The target is a thiol:disulfide interchange protein from Bacteroidota, possibly a single domain of it: MKKLFVLLIVLCCIHVYAQNRTLPDISIKDVNGVEKAIQSYATNGKISIFSFWATWCAPCKKELNNISEVYDDWKKEYGLEVIAVSIDNARNVAKVKPYVDGQAWDYEVLLDTNEEFKRAMNVQTVPFTMLVDKSGKIVYTHIGYVEGDEFNLEEEIQKIK

The starting binder is an antibody Fv: VH: QVQLVQSGAEVKKPGASVKVSCKASGFRFTSAIIHWVRQAPGQRLEWMGWIKISNGRTIYDAKFQGRVTITRDTSASTAYMELSSLRSEDTAVYYCARQRKSLNGLDVWGQGTLVTVSS VL: DIVMTQSPDSLAVSLGERATINCKSSQSLLEGLNLSGDLAWYQQKPGQPPKLLIYWASSRYSGVPDRFSGSGSGTDFTLTISSLQAEDVAVYYCKQHFGGVTFGGGTKVEIK

Modelled complex:
Amino acid sequence: MKKLFVLLIVLCCIHVYAQNRTLPDISIKDVNGVEKAIQSYATNGKISIFSFWATWCAPCKKELNNISEVYDDWKKEYGLEVIAVSIDNARNVAKVKPYVDGQAWDYEVLLDTNEEFKRAMNVQTVPFTMLVDKSGKIVYTHIGYVEGDEFNLEEEIQKIK
Amino acid sequence: QVQLVQSGAEVKKPGASVKVSCKASGFRFTSAIIHWVRQAPGQRLEWMGWIKISNGRTIYDAKFQGRVTITRDTSASTAYMELSSLRSEDTAVYYCARQRKSLNGLDVWGQGTLVTVSS
Amino acid sequence: DIVMTQSPDSLAVSLGERATINCKSSQSLLEGLNLSGDLAWYQQKPGQPPKLLIYWASSRYSGVPDRFSGSGSGTDFTLTISSLQAEDVAVYYCKQHFGGVTFGGGTKVEIK
Repeated sequence: MKKLFVLLIVLCCIHVYAQNRTLPDISIKDVNGVEKAIQSYATNGKISIFSFWATWCAPCKKELNNISEVYDDWKKEYGLEVIAVSIDNARNVAKVKPYVDGQAWDYEVLLDTNEEFKRAMNVQTVPFTMLVDKSGKIVYTHIGYVEGDEFNLEEEIQKIK
Repeated sequence: QVQLVQSGAEVKKPGASVKVSCKASGFRFTSAIIHWVRQAPGQRLEWMGWIKISNGRTIYDAKFQGRVTITRDTSASTAYMELSSLRSEDTAVYYCARQRKSLNGLDVWGQGTLVTVSS
Repeated sequence: DIVMTQSPDSLAVSLGERATINCKSSQSLLEGLNLSGDLAWYQQKPGQPPKLLIYWASSRYSGVPDRFSGSGSGTDFTLTISSLQAEDVAVYYCKQHFGGVTFGGGTKVEIK
């Protein structure tokens, strides 16, 4: 009974980790109207960080500004890219590009206007961060932001570089 | 000491160009974003644009698009703003300022450069 | 175009009294713009460049005295000087950084 119970717990944990472990087969546009297949980030040989945000989300914007302070260093050291995924709806989507330009972000910025990517990843709220290894496997997720969380994210990056 | 030091005052005729320099010290220039902001006598601060020093990317306010060029020389730790086709209404103090991304604010300002445009 | 409207244009306050400065963000005459905290306050004294006072609407920049505080998060923002000092005589500007950069028209604070 104990051995079977432990086996069931291990199988349950494996199933939980297997859910949302890979990027979905969808395409959404970037801020310039260019279609991007989400699975392409699994095959480009880079570590990918997906950051779900919106122009109305103050903690999201604080997080992305704080990451932008170190982003050039992270690209050089880890060979990674950050993909900022806006969930601004059709009413707000026109605010996204001016905001990004005003912040001088060099992130790739995708428009999840209909929340197709958000739903595929079971993202409930923003900010939400996914760390994806070079093979396209999701290895770390984080909900919310408090200042300093980007250093915890860097620790997770160092585990997979 | 963190600072931005600008070139000296200039007097120009209408139709000329002016190029103002902004030399940085005391911080990592290659990681910086440098803004240019002007202030005509008795007027509000007016944003002109910025440059990201690492890659040279620029954004200009629509009012100055086509007349302003912002550049940098990373080996000299210096940003430049050039304004062409000068008019008398371009008479102003021109500032450079560093954006501190974590603050989303302009935390270090140059001393200002007076550009006077007169016939 | 984003417009930052400050009020009042000038303010005379006795030493030790409270000074209050308002700033509103709009996209048009009839439509407010929610900045979601993307607002900063600057102090400018005659012949000097502006100095950053408040960032993210309410956070004090390093070295700024406690008597300066910012509030607001949406379309309406306030800078408060709780006990005006002589060195606080200046023009105060709000600035949005949500879409491009726009400064308010300024508020001149004087001693009564």

The site spans two helical stretches of the target, around K61 to D73 and K95 to Q103, and nearby loops carrying T55, W56, R91, N92 and A104 to D106. It mixes charged residues with aromatic surfaces. HC and LC mark the antibody's heavy and light chains, each numbered sequentially, and residues without a prefix belong to the target. Nothing here has been made or assayed, so all structures and binding effects are predictions.

What happens when HC W50->E in CDR-H2 is paired with LC F98->H in CDR-L3? The pair is predicted to weaken binding greatly. In the starting design, HC W50 rests on A104, and LC F98 lies against T55, K95 and Y99. The variant has no reliable pose, so its contacts are unknown. Both mutations make a large hydrophobic side chain more polar, a plausible cause that cannot be assigned to either alone. The starting design stays.

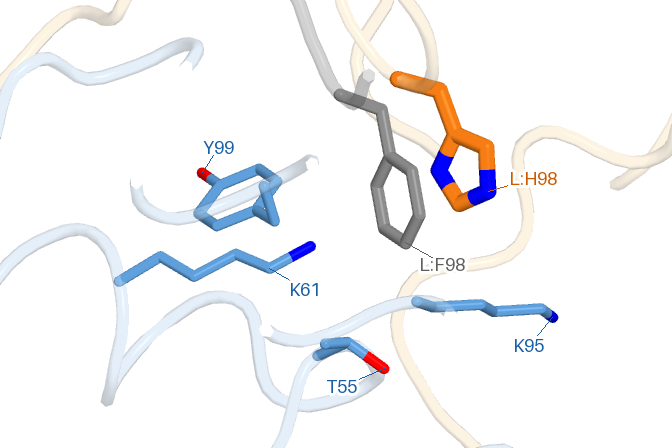
LC F98->H is shown with target T55, K61, K95 and Y99, with the old side chain gray, the new one orange and target residues blue. These views use one predicted model apiece and draw its polar contacts as dashes; the discussion ignores those that don't recur across predictions.

How does the antibody respond to HC K101->M in CDR-H3 with LC W56->E in CDR-L2? Predicted binding weakens sharply, and neither is kept. The methionine touches N65, E69 and Q103 but lacks the lysine's hydrogen bonds to S68 and E69. The glutamate forms a salt bridge with K62, where the tryptophan packed against K61 and K62. LC D38 and LC F98 also lose interactions with Y99. The new charge pair apparently cannot offset these losses.

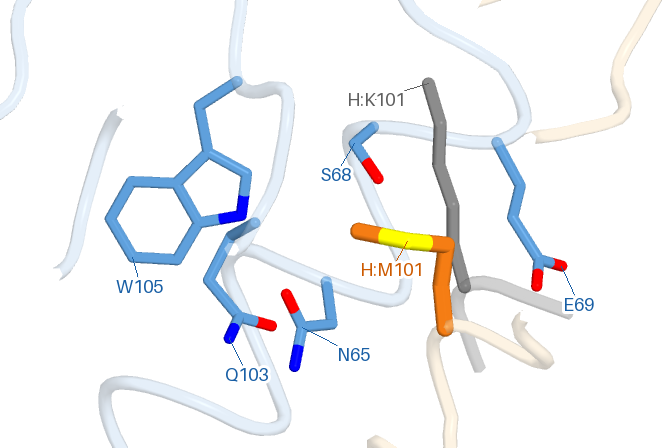
HC K101->M is shown with target N65, S68, E69, Q103 and W105.

What does LC N34->D do in CDR-L1? It is predicted to strengthen binding and enters the working design. The asparagine has no lasting contact, whereas the aspartate residue hydrogen-bonds to K61 through its backbone. HC S102 and LC W56 gain packing on N66, while CDR-H2 gives up some contacts with D72 and D106. Since the new bond uses the backbone, the side chain may act indirectly, settling the loop or complementing the nearby lysines.

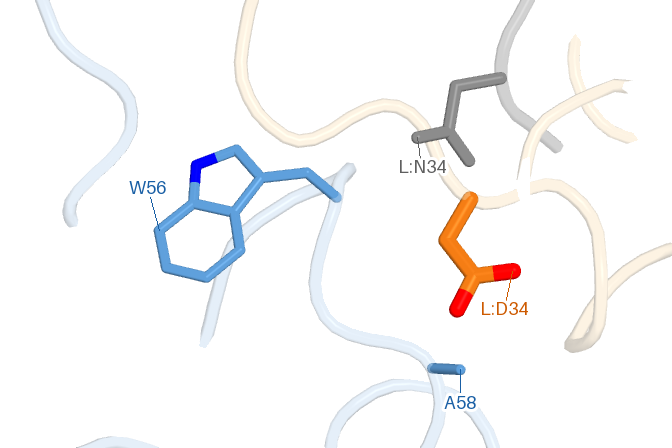
LC N34->D is shown with target W56 and A58, the old binder laid onto the new pose.

What about LC D38->F, further along that loop? A large weakening of binding is predicted, and the aspartate stays. It forms a salt bridge with K61 and both hydrogen-bonds to and packs against Y99. The variant cannot be placed with confidence, but a phenyl ring offers neither the charge nor the oxygen atoms that those polar interactions need.

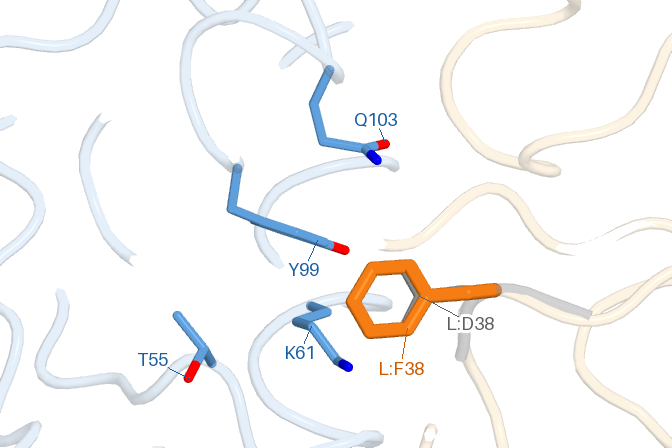
LC D38->F is shown with target T55, K61, Y99 and Q103, the variant laid onto the earlier design's pose.

How do HC N104->Q in CDR-H3 and LC L30->S in CDR-L1 fare? Together they are predicted to weaken binding severely, and both are dropped. The longer amide keeps the hydrogen bond to Q103 and also reaches N65, but the serine loses the leucine's packing on N92 and K95. LC E31 gains a salt bridge with K95, while hydrogen bonds from HC W50 to G102 and LC D34 to K61 disappear. Added polar contacts seem a poor exchange here, though the two mutations' effects cannot be separated.

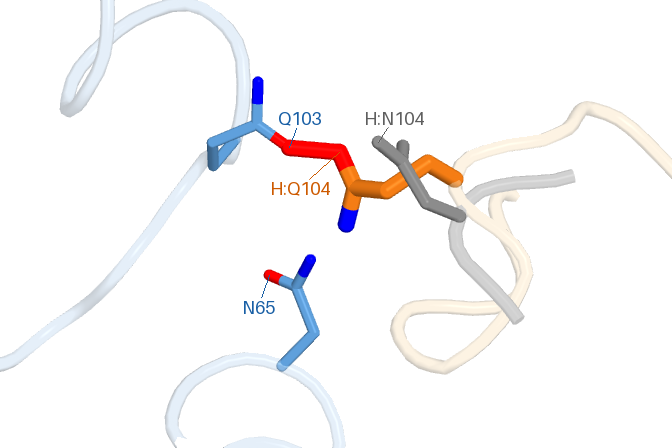
HC N104->Q is shown with target N65 and Q103.

What follows from LC L30->R with LC L33->G, both in CDR-L1? The variant is predicted to weaken binding and is set aside. The arginine only grazes N92, giving up the leucine's packing on N92 and K95, and its charge may be unwelcome near R91 and K95. At LC 33, the leucine has no steady partner and the glycine just brushes target W56.

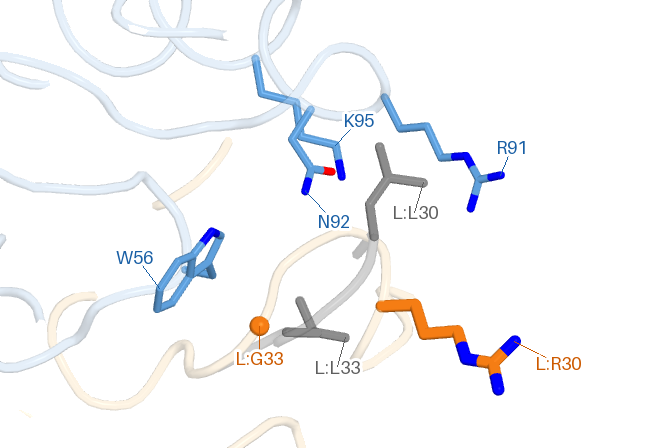
LC L30->R and LC L33->G are shown with target W56, R91, N92 and K95.

What is the effect of LC E31->Q, also in CDR-L1? Predicted binding is essentially unchanged, so the glutamate remains. It barely reaches N92, and the glutamine holds no contact. Elsewhere, gains at A104 and target W56 accompany losses at E69, N66 and K61. This charge seems to matter little in the present working design.

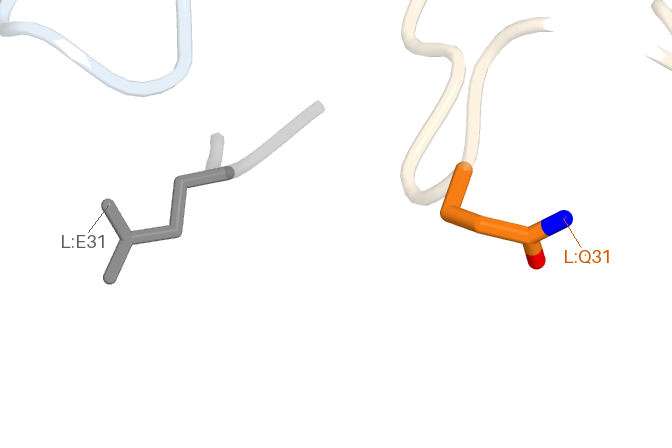
LC E31->Q is shown with the old binder laid onto the new pose, and no target residue close enough to draw.

What happens with the framework mutation LC Y55->K? It is predicted to weaken binding and is not adopted. Neither side chain makes a steady contact with the target, so direct interactions do not explain the result. The neighboring LC W56 loses its packing on N66, hinting that the tyrosine helps position CDR-L2.

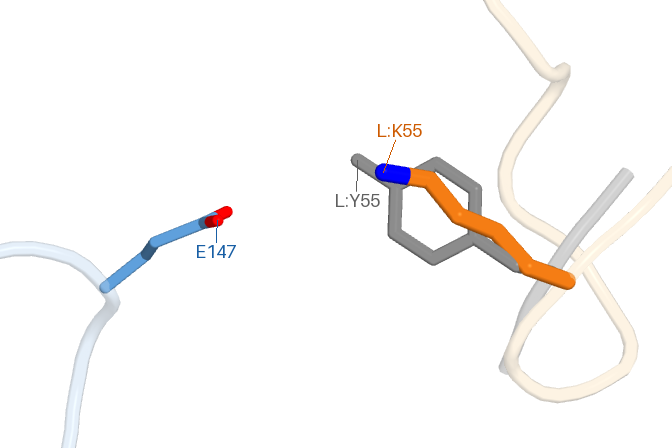
LC Y55->K is shown with target E147.

How does LC D38->E compare with the working design? Binding is predicted to stay about level, and the aspartate is retained. The glutamate preserves the salt bridge to K61 and the hydrogen bond and packing with Y99, and adds packing on K61. LC F98 gains a backbone hydrogen bond to Q103, while HC W50 loses touch with G102. Set beside the phenylalanine variant, this suggests that the carboxylate matters more than its exact reach.

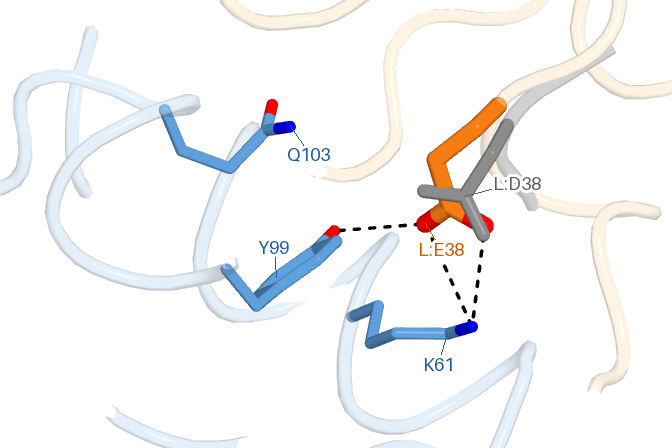
LC D38->E is shown with target K61, Y99 and Q103.

What comes of HC K101->F in CDR-H3 with LC G99->Y in CDR-L3? The combination is predicted to strengthen binding, and both mutations join the working design. The phenylalanine keeps the lysine's packing on S68 and E69 and the backbone hydrogen bond to E69, and extends onto N65, A104 and W105. The tyrosine packs against K95 and P98, which the glycine did not reach. HC S102 trades packing on N66 for another hydrogen bond to E69, and HC N104 releases Q103. Both rings probably help by burying more surface, but their shares are unknown.

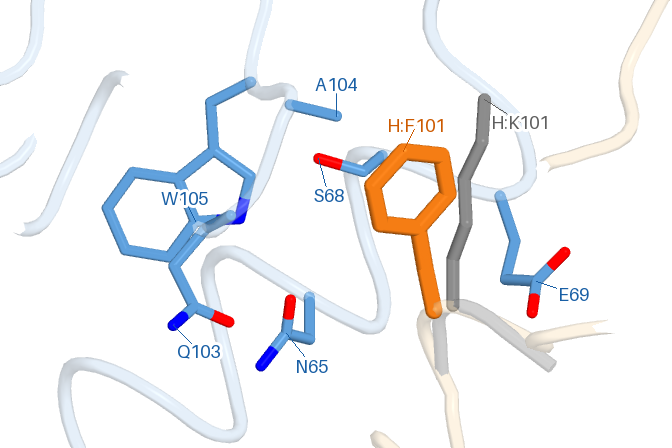
HC K101->F is shown with target N65, S68, E69, Q103, A104 and W105.

What does LC L33->G do alone? It leaves predicted binding much the same and is not carried forward. A faint touch on K95 gives way to one on target W56, and LC D34 stops packing on that tryptophan. Although the working design has since changed, this points to LC L30->R as the likelier cost in the earlier pair.

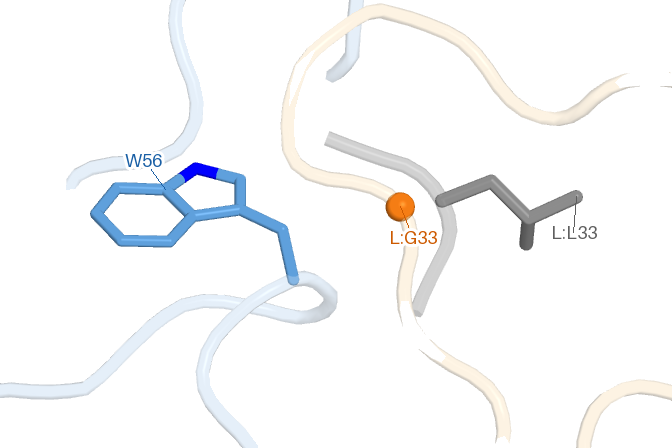
LC L33->G is shown with target W56.

How does LC W56->Q in CDR-L2 combine with LC F98->T in CDR-L3? Binding is predicted to weaken greatly, so both original residues stay. The glutamine loses the tryptophan's packing on K62, and the threonine keeps Y99 but no longer reaches T55. The heavy chain regains hydrogen bonds to D72, D106 and Q103 while losing contacts with G102 and E69. Small polar side chains appear unable to replace the broad ring surfaces, at one or both positions.

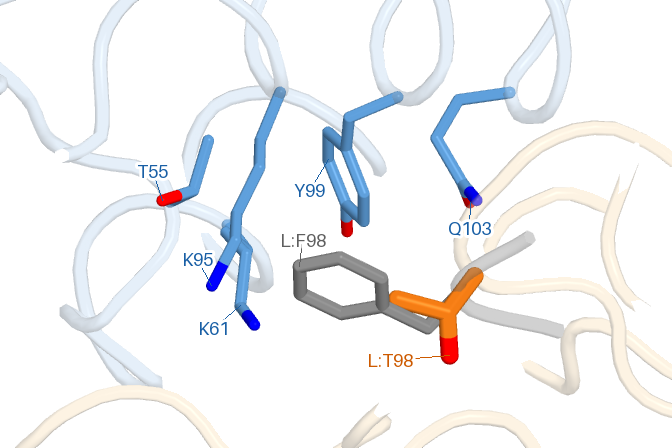
LC F98->T is shown with target T55, K61, K95, Y99 and Q103.

What about LC S59->N in CDR-L2? No appreciable change in binding is predicted, and the serine stays. Both side chains only skim K62, as expected for a tolerant position at the rim.

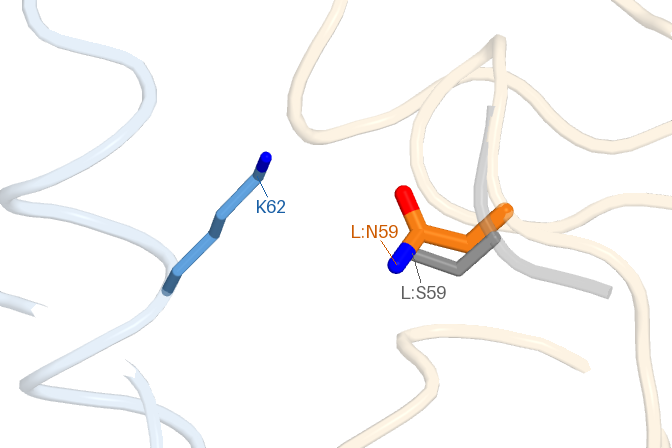
LC S59->N is shown with target K62.

What results from HC K52->R in CDR-H2 with HC F101->Q in CDR-H3? The pair is predicted to weaken binding and is discarded. The arginine keeps the lysine's bonds to D106 and the A104 backbone, and adds a salt bridge with D72. The glutamine holds on to E69 and hydrogen-bonds to S68, but loses the ring's packing on N65, A104 and W105. That lost coverage is the likelier cause, although neither mutation is tried alone.

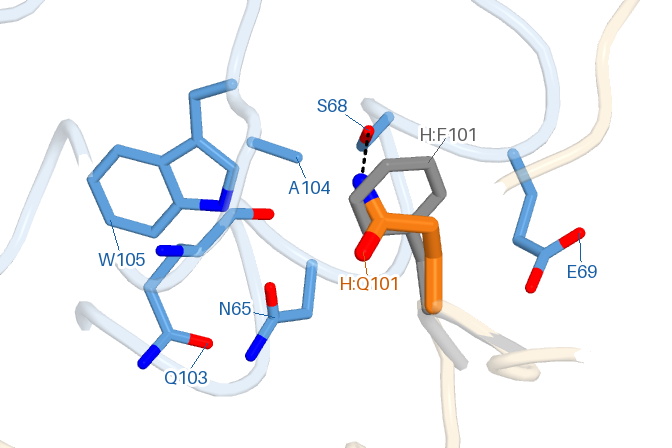
HC F101->Q is shown with target N65, S68, E69, Q103, A104 and W105.

How do HC S102->N in CDR-H3 and LC G37->H in CDR-L1 perform? They are predicted to weaken binding sharply, and neither is kept. The serine packs on E69 and hydrogen-bonds to it through both backbone and side chain, whereas the asparagine merely brushes N65, N66 and E69. The histidine packs on A58, which the glycine hardly touched, but LC D34 loses target W56 and K61, and HC W50 loses its bond to G102. Added bulk at either position may displace its loop.

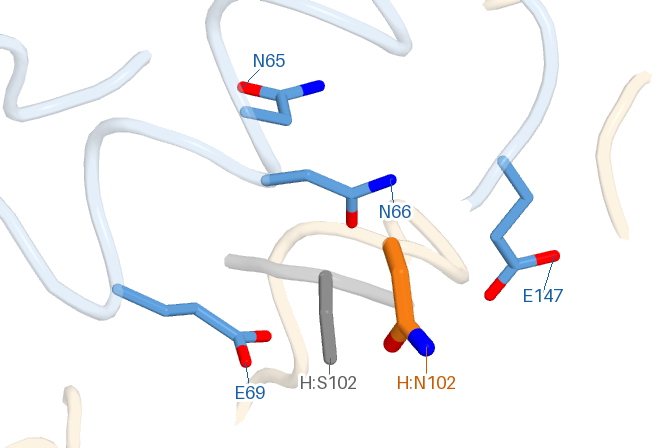
HC S102->N is shown with target N65, N66, E69 and E147.

The best design overall carries LC N34->D, HC K101->F and LC G99->Y. It has a confidently modelled interface and is predicted to bind far more strongly than the start: VH: QVQLVQSGAEVKKPGASVKVSCKASGFRFTSAIIHWVRQAPGQRLEWMGWIKISNGRTIYDAKFQGRVTITRDTSASTAYMELSSLRSEDTAVYYCARQRFSLNGLDVWGQGTLVTVSS VL: DIVMTQSPDSLAVSLGERATINCKSSQSLLEGLDLSGDLAWYQQKPGQPPKLLIYWASSRYSGVPDRFSGSGSGTDFTLTISSLQAEDVAVYYCKQHFYGVTFGGGTKVEIK

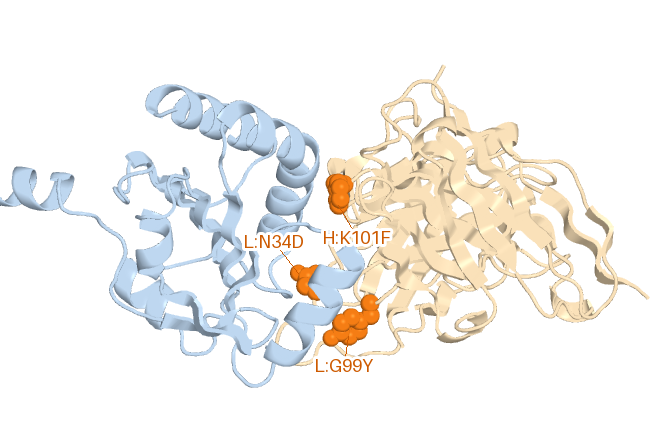
The whole final complex is shown with the target pale blue, the binder pale orange and the side chains that differ from the start as orange spheres.

Against this target, the predictions favor broad aromatic packing supported by well-placed polar groups. The preferred rings are HC F101 across N65, S68, E69, A104 and W105, and LC Y99 on K95 and P98, alongside HC W50 on G102 and A104, LC W56 on K62, and LC F98 on T55 and Y99. Most of this evidence comes from paired mutations, so it supports the pattern more firmly than any single ring.

Around K61, the predictions favor acidic side chains: aspartate at LC 34, and aspartate or glutamate at LC 38. The target's acidic side is met by HC R28 at D73, HC K52 at D106, and HC R100 and the small HC S102 at E69. LC 31, 33 and 59 tolerate the substitutions tried, while leucine at LC 30 and tyrosine at LC 55 look worth keeping. The changes to avoid are removing the LC 38 carboxylate, enlarging HC 102 and LC 37 together, and trading ring packing for polar side chains, even when the variant gains a salt bridge or hydrogen bond.